Scientist: This site holds the serine of an Asp-Ser-Leu motif, where acyl carrier proteins typically bear their phosphopantetheine arm. Our target is one from Streptomyces: MIQTDTDRTDGTGGAAAQDIEAEIVEILCSILDAEPEEFTAETRVVAHEKWDSLNSLETMVAIESAFGVRLDLREYHATRTVGDLVGLVAGASGRS

The starting nanobody, numbered sequentially rather than by an antibody scheme, is: EVQLVESGGGLVQAGGSLRLSCVASGITFGLYAMAWYRQPPGNERDWVATILGDRIDYADSVKGRFTVSRDNAKNTLYLQMNSLEPEDTATYYCWDFLTDIWGQGTLVTVSS

Predicted complex (target, then binder):
Amino acid sequence: MIQTDTDRTDGTGGAAAQDIEAEIVEILCSILDAEPEEFTAETRVVAHEKWDSLNSLETMVAIESAFGVRLDLREYHATRTVGDLVGLVAGASGRS
Amino acid sequence: EVQLVESGGGLVQAGGSLRLSCVASGITFGLYAMAWYRQPPGNERDWVATILGDRIDYADSVKGRFTVSRDNAKNTLYLQMNSLEPEDTATYYCWDFLTDIWGQGTLVTVSS
């Protein structure tokens, strides 16, 4: 008789993603001098009135430092939303 | 006002070497965050190497054969390509992160 259950593949990704989002928002608030309520996963960071190329580069470096990851510069440049950044970090840290 | 101009491409036999240059003008912050890409004929543009401050990263396919360097006094980014293979045939582009400007490209053809 075949019994197949008890799938213990990693099911904790949602909590890790929320932790990643919170830290990214904190970085963005610091760099953009902005409030946390300005940011959700759907927020278009590139549309923020204070966003520019220097802040973008500073944000990437801060993210790399905070999460201990190395981001591909072109892939980072292509991100648009907070959620995109979360996904990029999660993929780079192996917690996607 | 911002321009990137690649040069140094040409026809070379497999196993040979070429050095590409990317001369930048109008860039305020120097050559801090830049990358080399290449587009093989009929294909998508592929990443080759990135320089970010003192950090340099390479695509696996070129590691050990290609070397990036820069001369900030001349506003020039270099790509030294050694042990060239026919698969390295492509138009090579430099790209600047801060300005999001591409050069016009320089063609490298590696014959077998």

Colleague: That serine is the target's Ser53. All the structures and outcomes here are computed predictions, not assay measurements. Mutations are always in the nanobody, and each trial builds on, and is compared with, the best design so far.

Scientist: In CDR2, Arg55 forms a salt bridge with target Glu64 and rests against the like-charged Arg70. Is the p.Arg55Ala variant a stronger binder?

Colleague: No, it's predicted to be weaker, with no reliable pose. Alanine has neither charge nor reach, so losing the bridge probably outweighs any relief from repulsion.

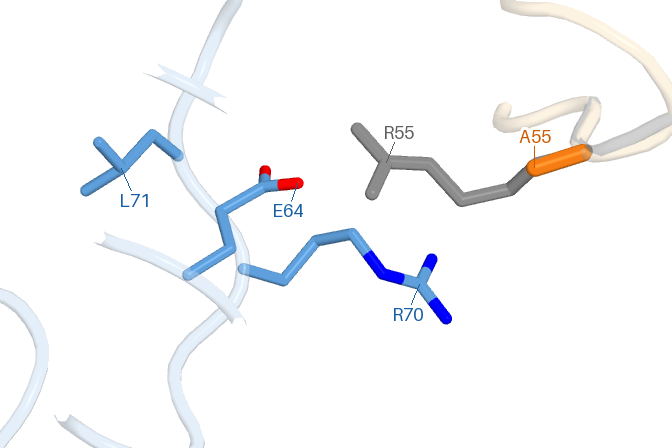
Overlaid on the earlier pose, p.Arg55Ala appears with target Glu64, Arg70 and Leu71 (old side chain gray, new orange, target blue). Only one of the repeated predictions is pictured each time, with dashes for its possible hydrogen bonds; a bond that most other predictions lack is treated as absent in the text.

Scientist: Nearby Asp57 forms a salt bridge with target Arg70. Should I expect p.Asp57Leu to boost binding?

Colleague: No, expect a decline, and an uncertain placement. Leucine is similar in size, but presumably a poor neighbour for a positive charge.

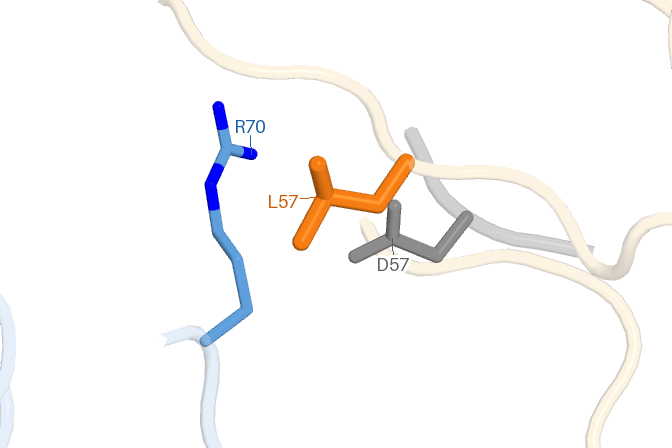
The mutation p.Asp57Leu is shown beside target Arg70.

Scientist: Asp100 in CDR3 lies against target His77. Any binding penalty from p.Asp100Gln?

Colleague: Yes, a predicted penalty, without a dependable pose. The short acid may suit the histidine or the loop's shape, but the contacts don't settle it.

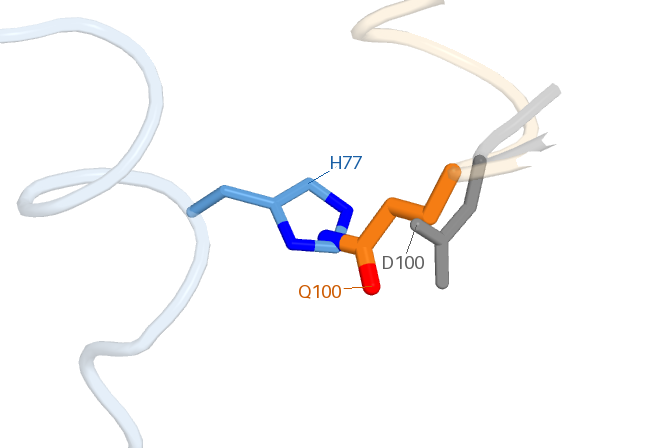
An overlay on the earlier pose shows p.Asp100Gln with target His77.

Scientist: Besides Arg55's bridge, CDR3's Phe97 touches target Ser56, Leu57, Leu73, Tyr76 and His77, while Leu98 meets Ser53, Leu54 and Leu57. Does combining p.Arg55Tyr, p.Phe97Pro and p.Leu98Phe improve binding?

Colleague: No, a predicted regression, with the docking unresolved. Losing the charge or replacing a broad ring with rigid proline could each hurt; the trial can't separate them.

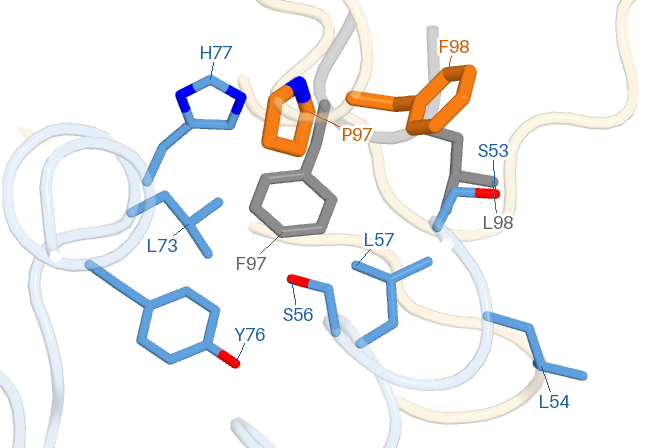
Here p.Phe97Pro and p.Leu98Phe face target Ser53, Leu57, Leu73 and Tyr76.

Scientist: Change only Phe97, in that largely hydrophobic patch. Is p.Phe97Leu a stronger binder?

Colleague: No, it's modelled as weaker and can't be placed with confidence. Hydrophobicity alone seems insufficient; the ring probably spans the patch better.

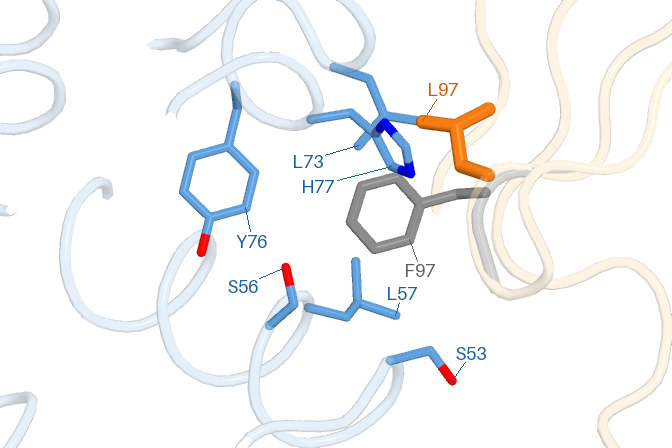
Overlaid on the earlier pose, p.Phe97Leu sits among target Leu57, Leu73, Tyr76 and His77.

Scientist: CDR1's Phe29 touches target Leu54. In CDR2, Thr50 touches Leu73, and Leu52 grazes Leu57, Met60 and Glu64. Should I expect a boost from p.Phe29Leu, p.Thr50Pro and p.Leu52Tyr?

Colleague: No, expect a decline, with no clear pose. Proline might distort the strand or tyrosine crowd the helix, though neither is tested alone.

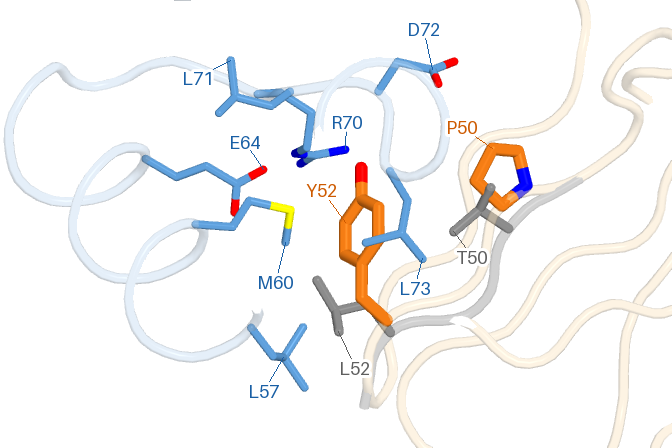
An overlay on the earlier pose shows p.Leu52Tyr and p.Thr50Pro near target Met60, Glu64 and Leu73.

Scientist: CDR1's Ala33 touches target Leu57, Arg55 pairs with Glu64, and Asp100 meets His77. Any penalty from p.Ala33Thr, p.Arg55Asp and p.Asp100Gly?

Colleague: Yes, a large predicted penalty, and no trustworthy pose. An acid facing Glu64 would turn attraction into repulsion, though the other mutations may contribute.

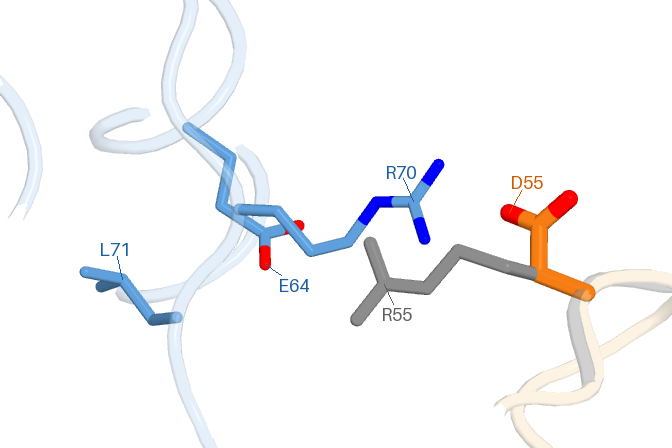
Overlaid on the earlier pose, p.Arg55Asp faces target Glu64, Arg70 and Leu71.

Scientist: CDR1's Tyr32 rests on target Leu57, which Leu52 brushes, and Asp57 pairs with Arg70. Do p.Tyr32Arg, p.Leu52Arg and p.Asp57Pro together represent an improvement?

Colleague: No, a computed regression, with the arrangement in doubt. Plausibly the arginines suit that hydrophobic surface poorly, and proline also removes the acid.

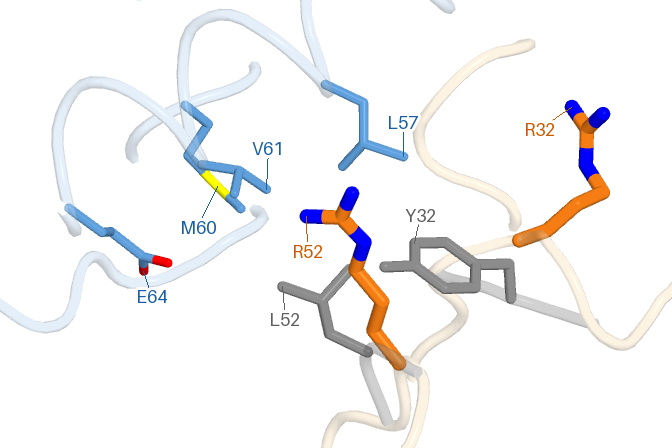
An overlay on the earlier pose shows p.Leu52Arg and p.Tyr32Arg near target Leu57, Met60 and Glu64.

Scientist: CDR3's Trp95 covers target Leu73, Arg74 and His77; Phe29 meets Leu54, and Asp100 meets His77. Is a variant with p.Phe29Trp, p.Trp95Leu and p.Asp100Glu stronger?

Colleague: No, it's predicted to be weaker, with no settled pose. Leucine would cover less of the helix than tryptophan, but that is only one possible cause.

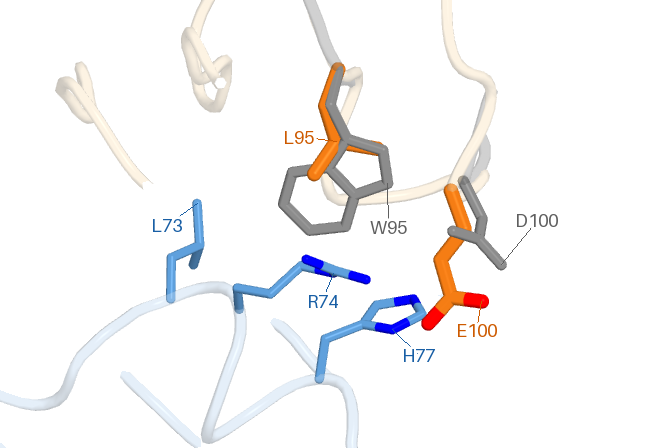
Overlaid on the earlier pose, p.Asp100Glu and p.Trp95Leu face target Leu73, Arg74 and His77.

Scientist: Return to Arg55 at target Glu64, Phe97 in its patch and Leu98 by Ser53. Should I expect a boost from p.Arg55His, p.Phe97Trp and p.Leu98Ala?

Colleague: No, expect a decline, with placement uncertain. Histidine may miss the bridge and tryptophan may be too bulky, but blame can't be assigned.

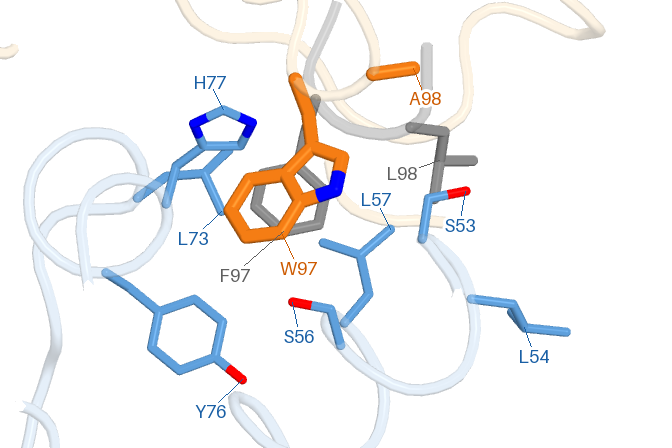
Here p.Phe97Trp and p.Leu98Ala face target Ser53, Leu57, Tyr76 and His77.

Scientist: Leu98 touches target Ser53, Leu54 and Leu57, with a backbone hydrogen bond to Ser53. Any penalty from p.Leu98Phe alone?

Colleague: None; it's a predicted bonus, and is carried forward. Phe98 keeps those neighbours but loses the hydrogen bond. The binder's Phe97 leaves Ser56 and gains a backbone hydrogen bond to His77, so the benefit may come from the loop resettling.

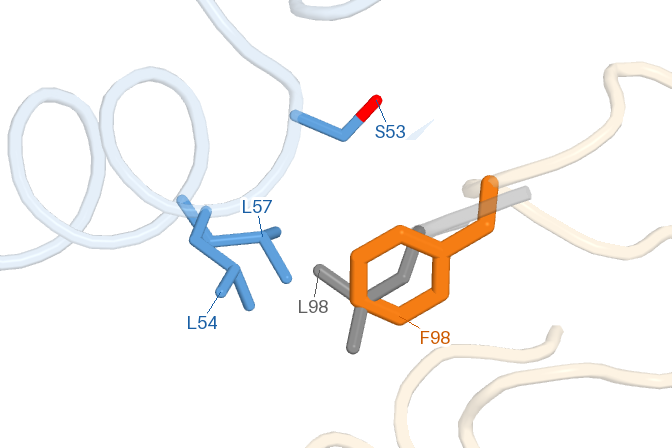
The mutation p.Leu98Phe is shown with target Ser53, Leu54 and Leu57.

Scientist: Phe29 touches target Leu54, Ala33 touches Leu57, and Asp57 bridges to Arg70. Do p.Phe29Tyr, p.Ala33Ile and p.Asp57Glu represent an improvement?

Colleague: Yes, a predicted improvement, and all are kept. Tyr29 moves to target Ser53, Ile33 reaches both Leu57 and Leu73, and Glu57 only skims Arg70, so that bridge appears dispensable here. Tyr32 adds Ser53 and Leu54, while Phe98 ends up on Asp52 and Ser53. Isoleucine may fill hydrophobic space, but the credit is shared.

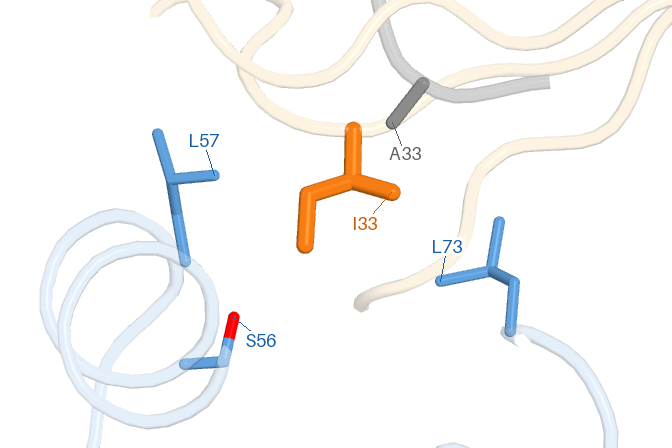
The mutation p.Ala33Ile is shown with target Ser56, Leu57 and Leu73.

Scientist: Arg55 still pairs with target Glu64. Is p.Arg55His alone a stronger binder?

Colleague: No, it's predicted to be far weaker, lacking a credible pose. Histidine is shorter and mostly neutral, which again points to the salt bridge.

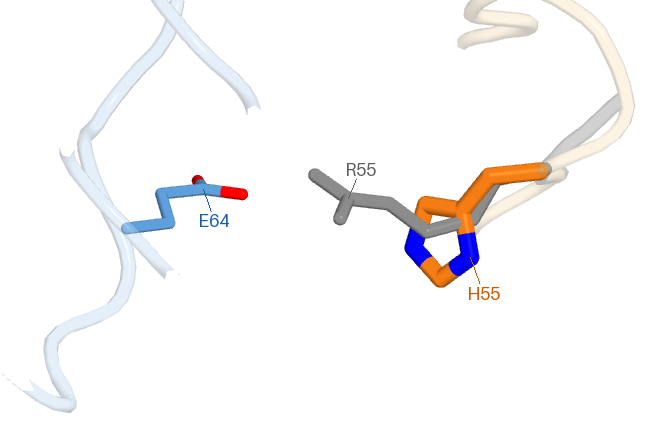
An overlay on the earlier pose shows p.Arg55His with target Glu64.

Scientist: Phe97 now touches target Ser56, Leu73, Tyr76 and His77. Should I expect p.Phe97Leu to boost binding in this setting?

Colleague: No, expect a steep decline, with no firm placement. Leucine has now fallen short in both backgrounds, suggesting the ring's shape matters.

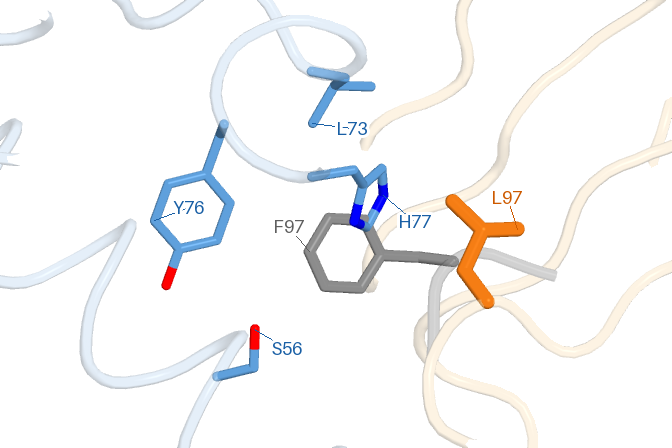
The mutation p.Phe97Leu is shown with target Ser56, Leu73, Tyr76 and His77.

Scientist: Phe98 lies against target Asp52 and Ser53. Any penalty from p.Phe98Ala?

Colleague: None; it's a predicted bonus, and it stays. Ala98 keeps both contacts while the pose shifts. Tyr32 gains a backbone hydrogen bond to Ser53, Ile33 trades Leu57 and Leu73 for Ser56 and Tyr76, and Trp95 leaves Leu73. Since phenylalanine helped earlier, the preferred size probably depends on the surrounding residues.

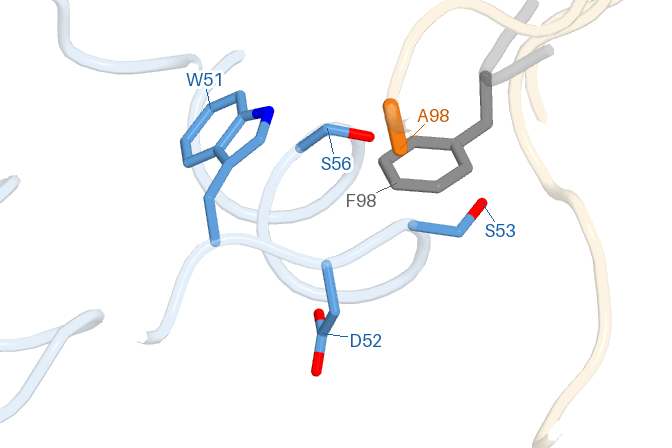
The mutation p.Phe98Ala is shown with target Trp51, Asp52, Ser53 and Ser56.

Scientist: CDR1's Leu31 grazes target Ser53, Ile33 touches Ser56, Tyr76 and His77, and Ala98 meets Asp52 and Ser53. Do p.Leu31Val, p.Ile33Ala and p.Ala98Phe represent an improvement?

Colleague: No, a large predicted regression, with the pose unresolved. This undoes the alanine's gain and probably removes useful packing at binder position 33; valine's part is unknown.

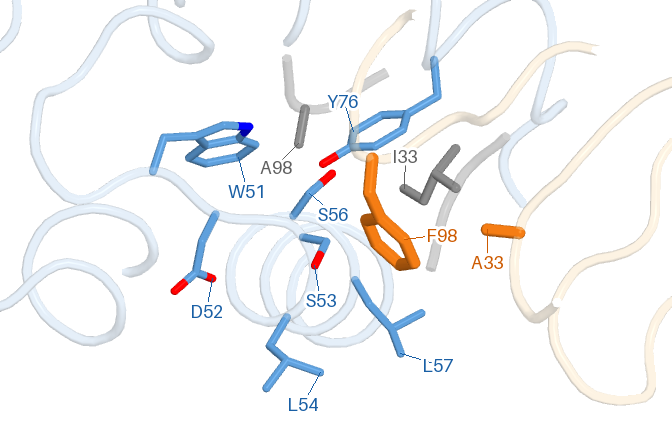
Here p.Ala98Phe and p.Ile33Ala face target Asp52, Ser53, Ser56 and Tyr76.

Scientist: CDR1's Gly30 makes a backbone hydrogen bond to target Ser53. In CDR2, Leu52 touches Leu57, Met60, Leu73 and Tyr76, and Gly53 brushes Leu57. Is a variant with p.Gly30Arg, p.Leu52Val and p.Gly53Asp stronger?

Colleague: Yes, it's predicted to be stronger, and all are kept. Arg30 only skims Ser53, Val52 retains Met60 and Leu73, and the binder's Asp53 settles against Leu57. Glu57 gains target Asp72, while Ile33 loses His77. These contacts don't readily explain the gain.

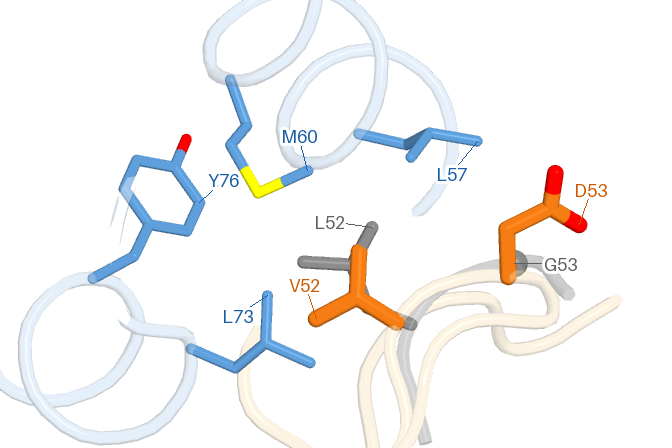
Here p.Leu52Val and p.Gly53Asp face target Leu57, Met60, Leu73 and Tyr76.

Scientist: Which design is best overall?

Colleague: That one, with a confidently modelled interface and far better predicted binding than the start: EVQLVESGGGLVQAGGSLRLSCVASGITYRLYIMAWYRQPPGNERDWVATIVDDRIEYADSVKGRFTVSRDNAKNTLYLQMNSLEPEDTATYYCWDFATDIWGQGTLVTVSS

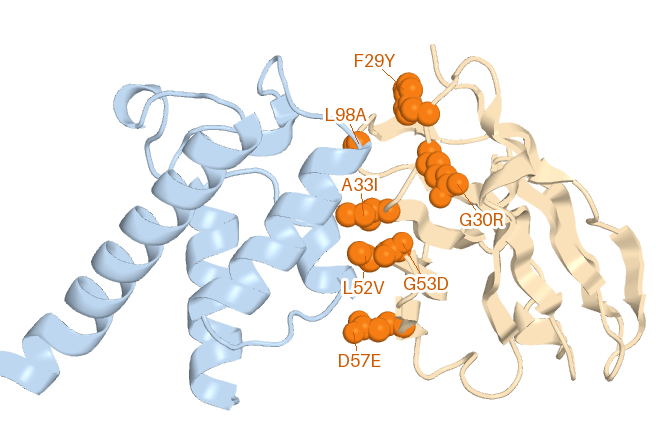
The whole final complex shows the target in pale blue, the binder in pale orange, and side chains differing from the start as orange spheres.

Scientist: So what does this target want from a binder?

Colleague: Most clearly, the predictions favor a long cation, Arg55, for target Glu64, and an aromatic ring, Phe97, against target Val46, Trp51, Ser56, Tyr76 and His77. With less direct evidence, they favor keeping Trp95 on His77, Tyr32 along Ser53, Leu54 and Leu57, and branched hydrophobes: Ile33 on Tyr76, and Val52 on Met60 and Leu73. The binder's Thr50 hydrogen-bonds to His77, and its Glu57 to the backbone of Leu73, despite the like-charged Asp72 nearby. In this pose, small Ala98 suits target Asp52 and Ser53. The predictions argue against removing the charge at binder position 55, putting leucine at 57 or 97, or replacing Asp100 with glutamine. Prolines appear only in combinations that lose ground, so they look risky too.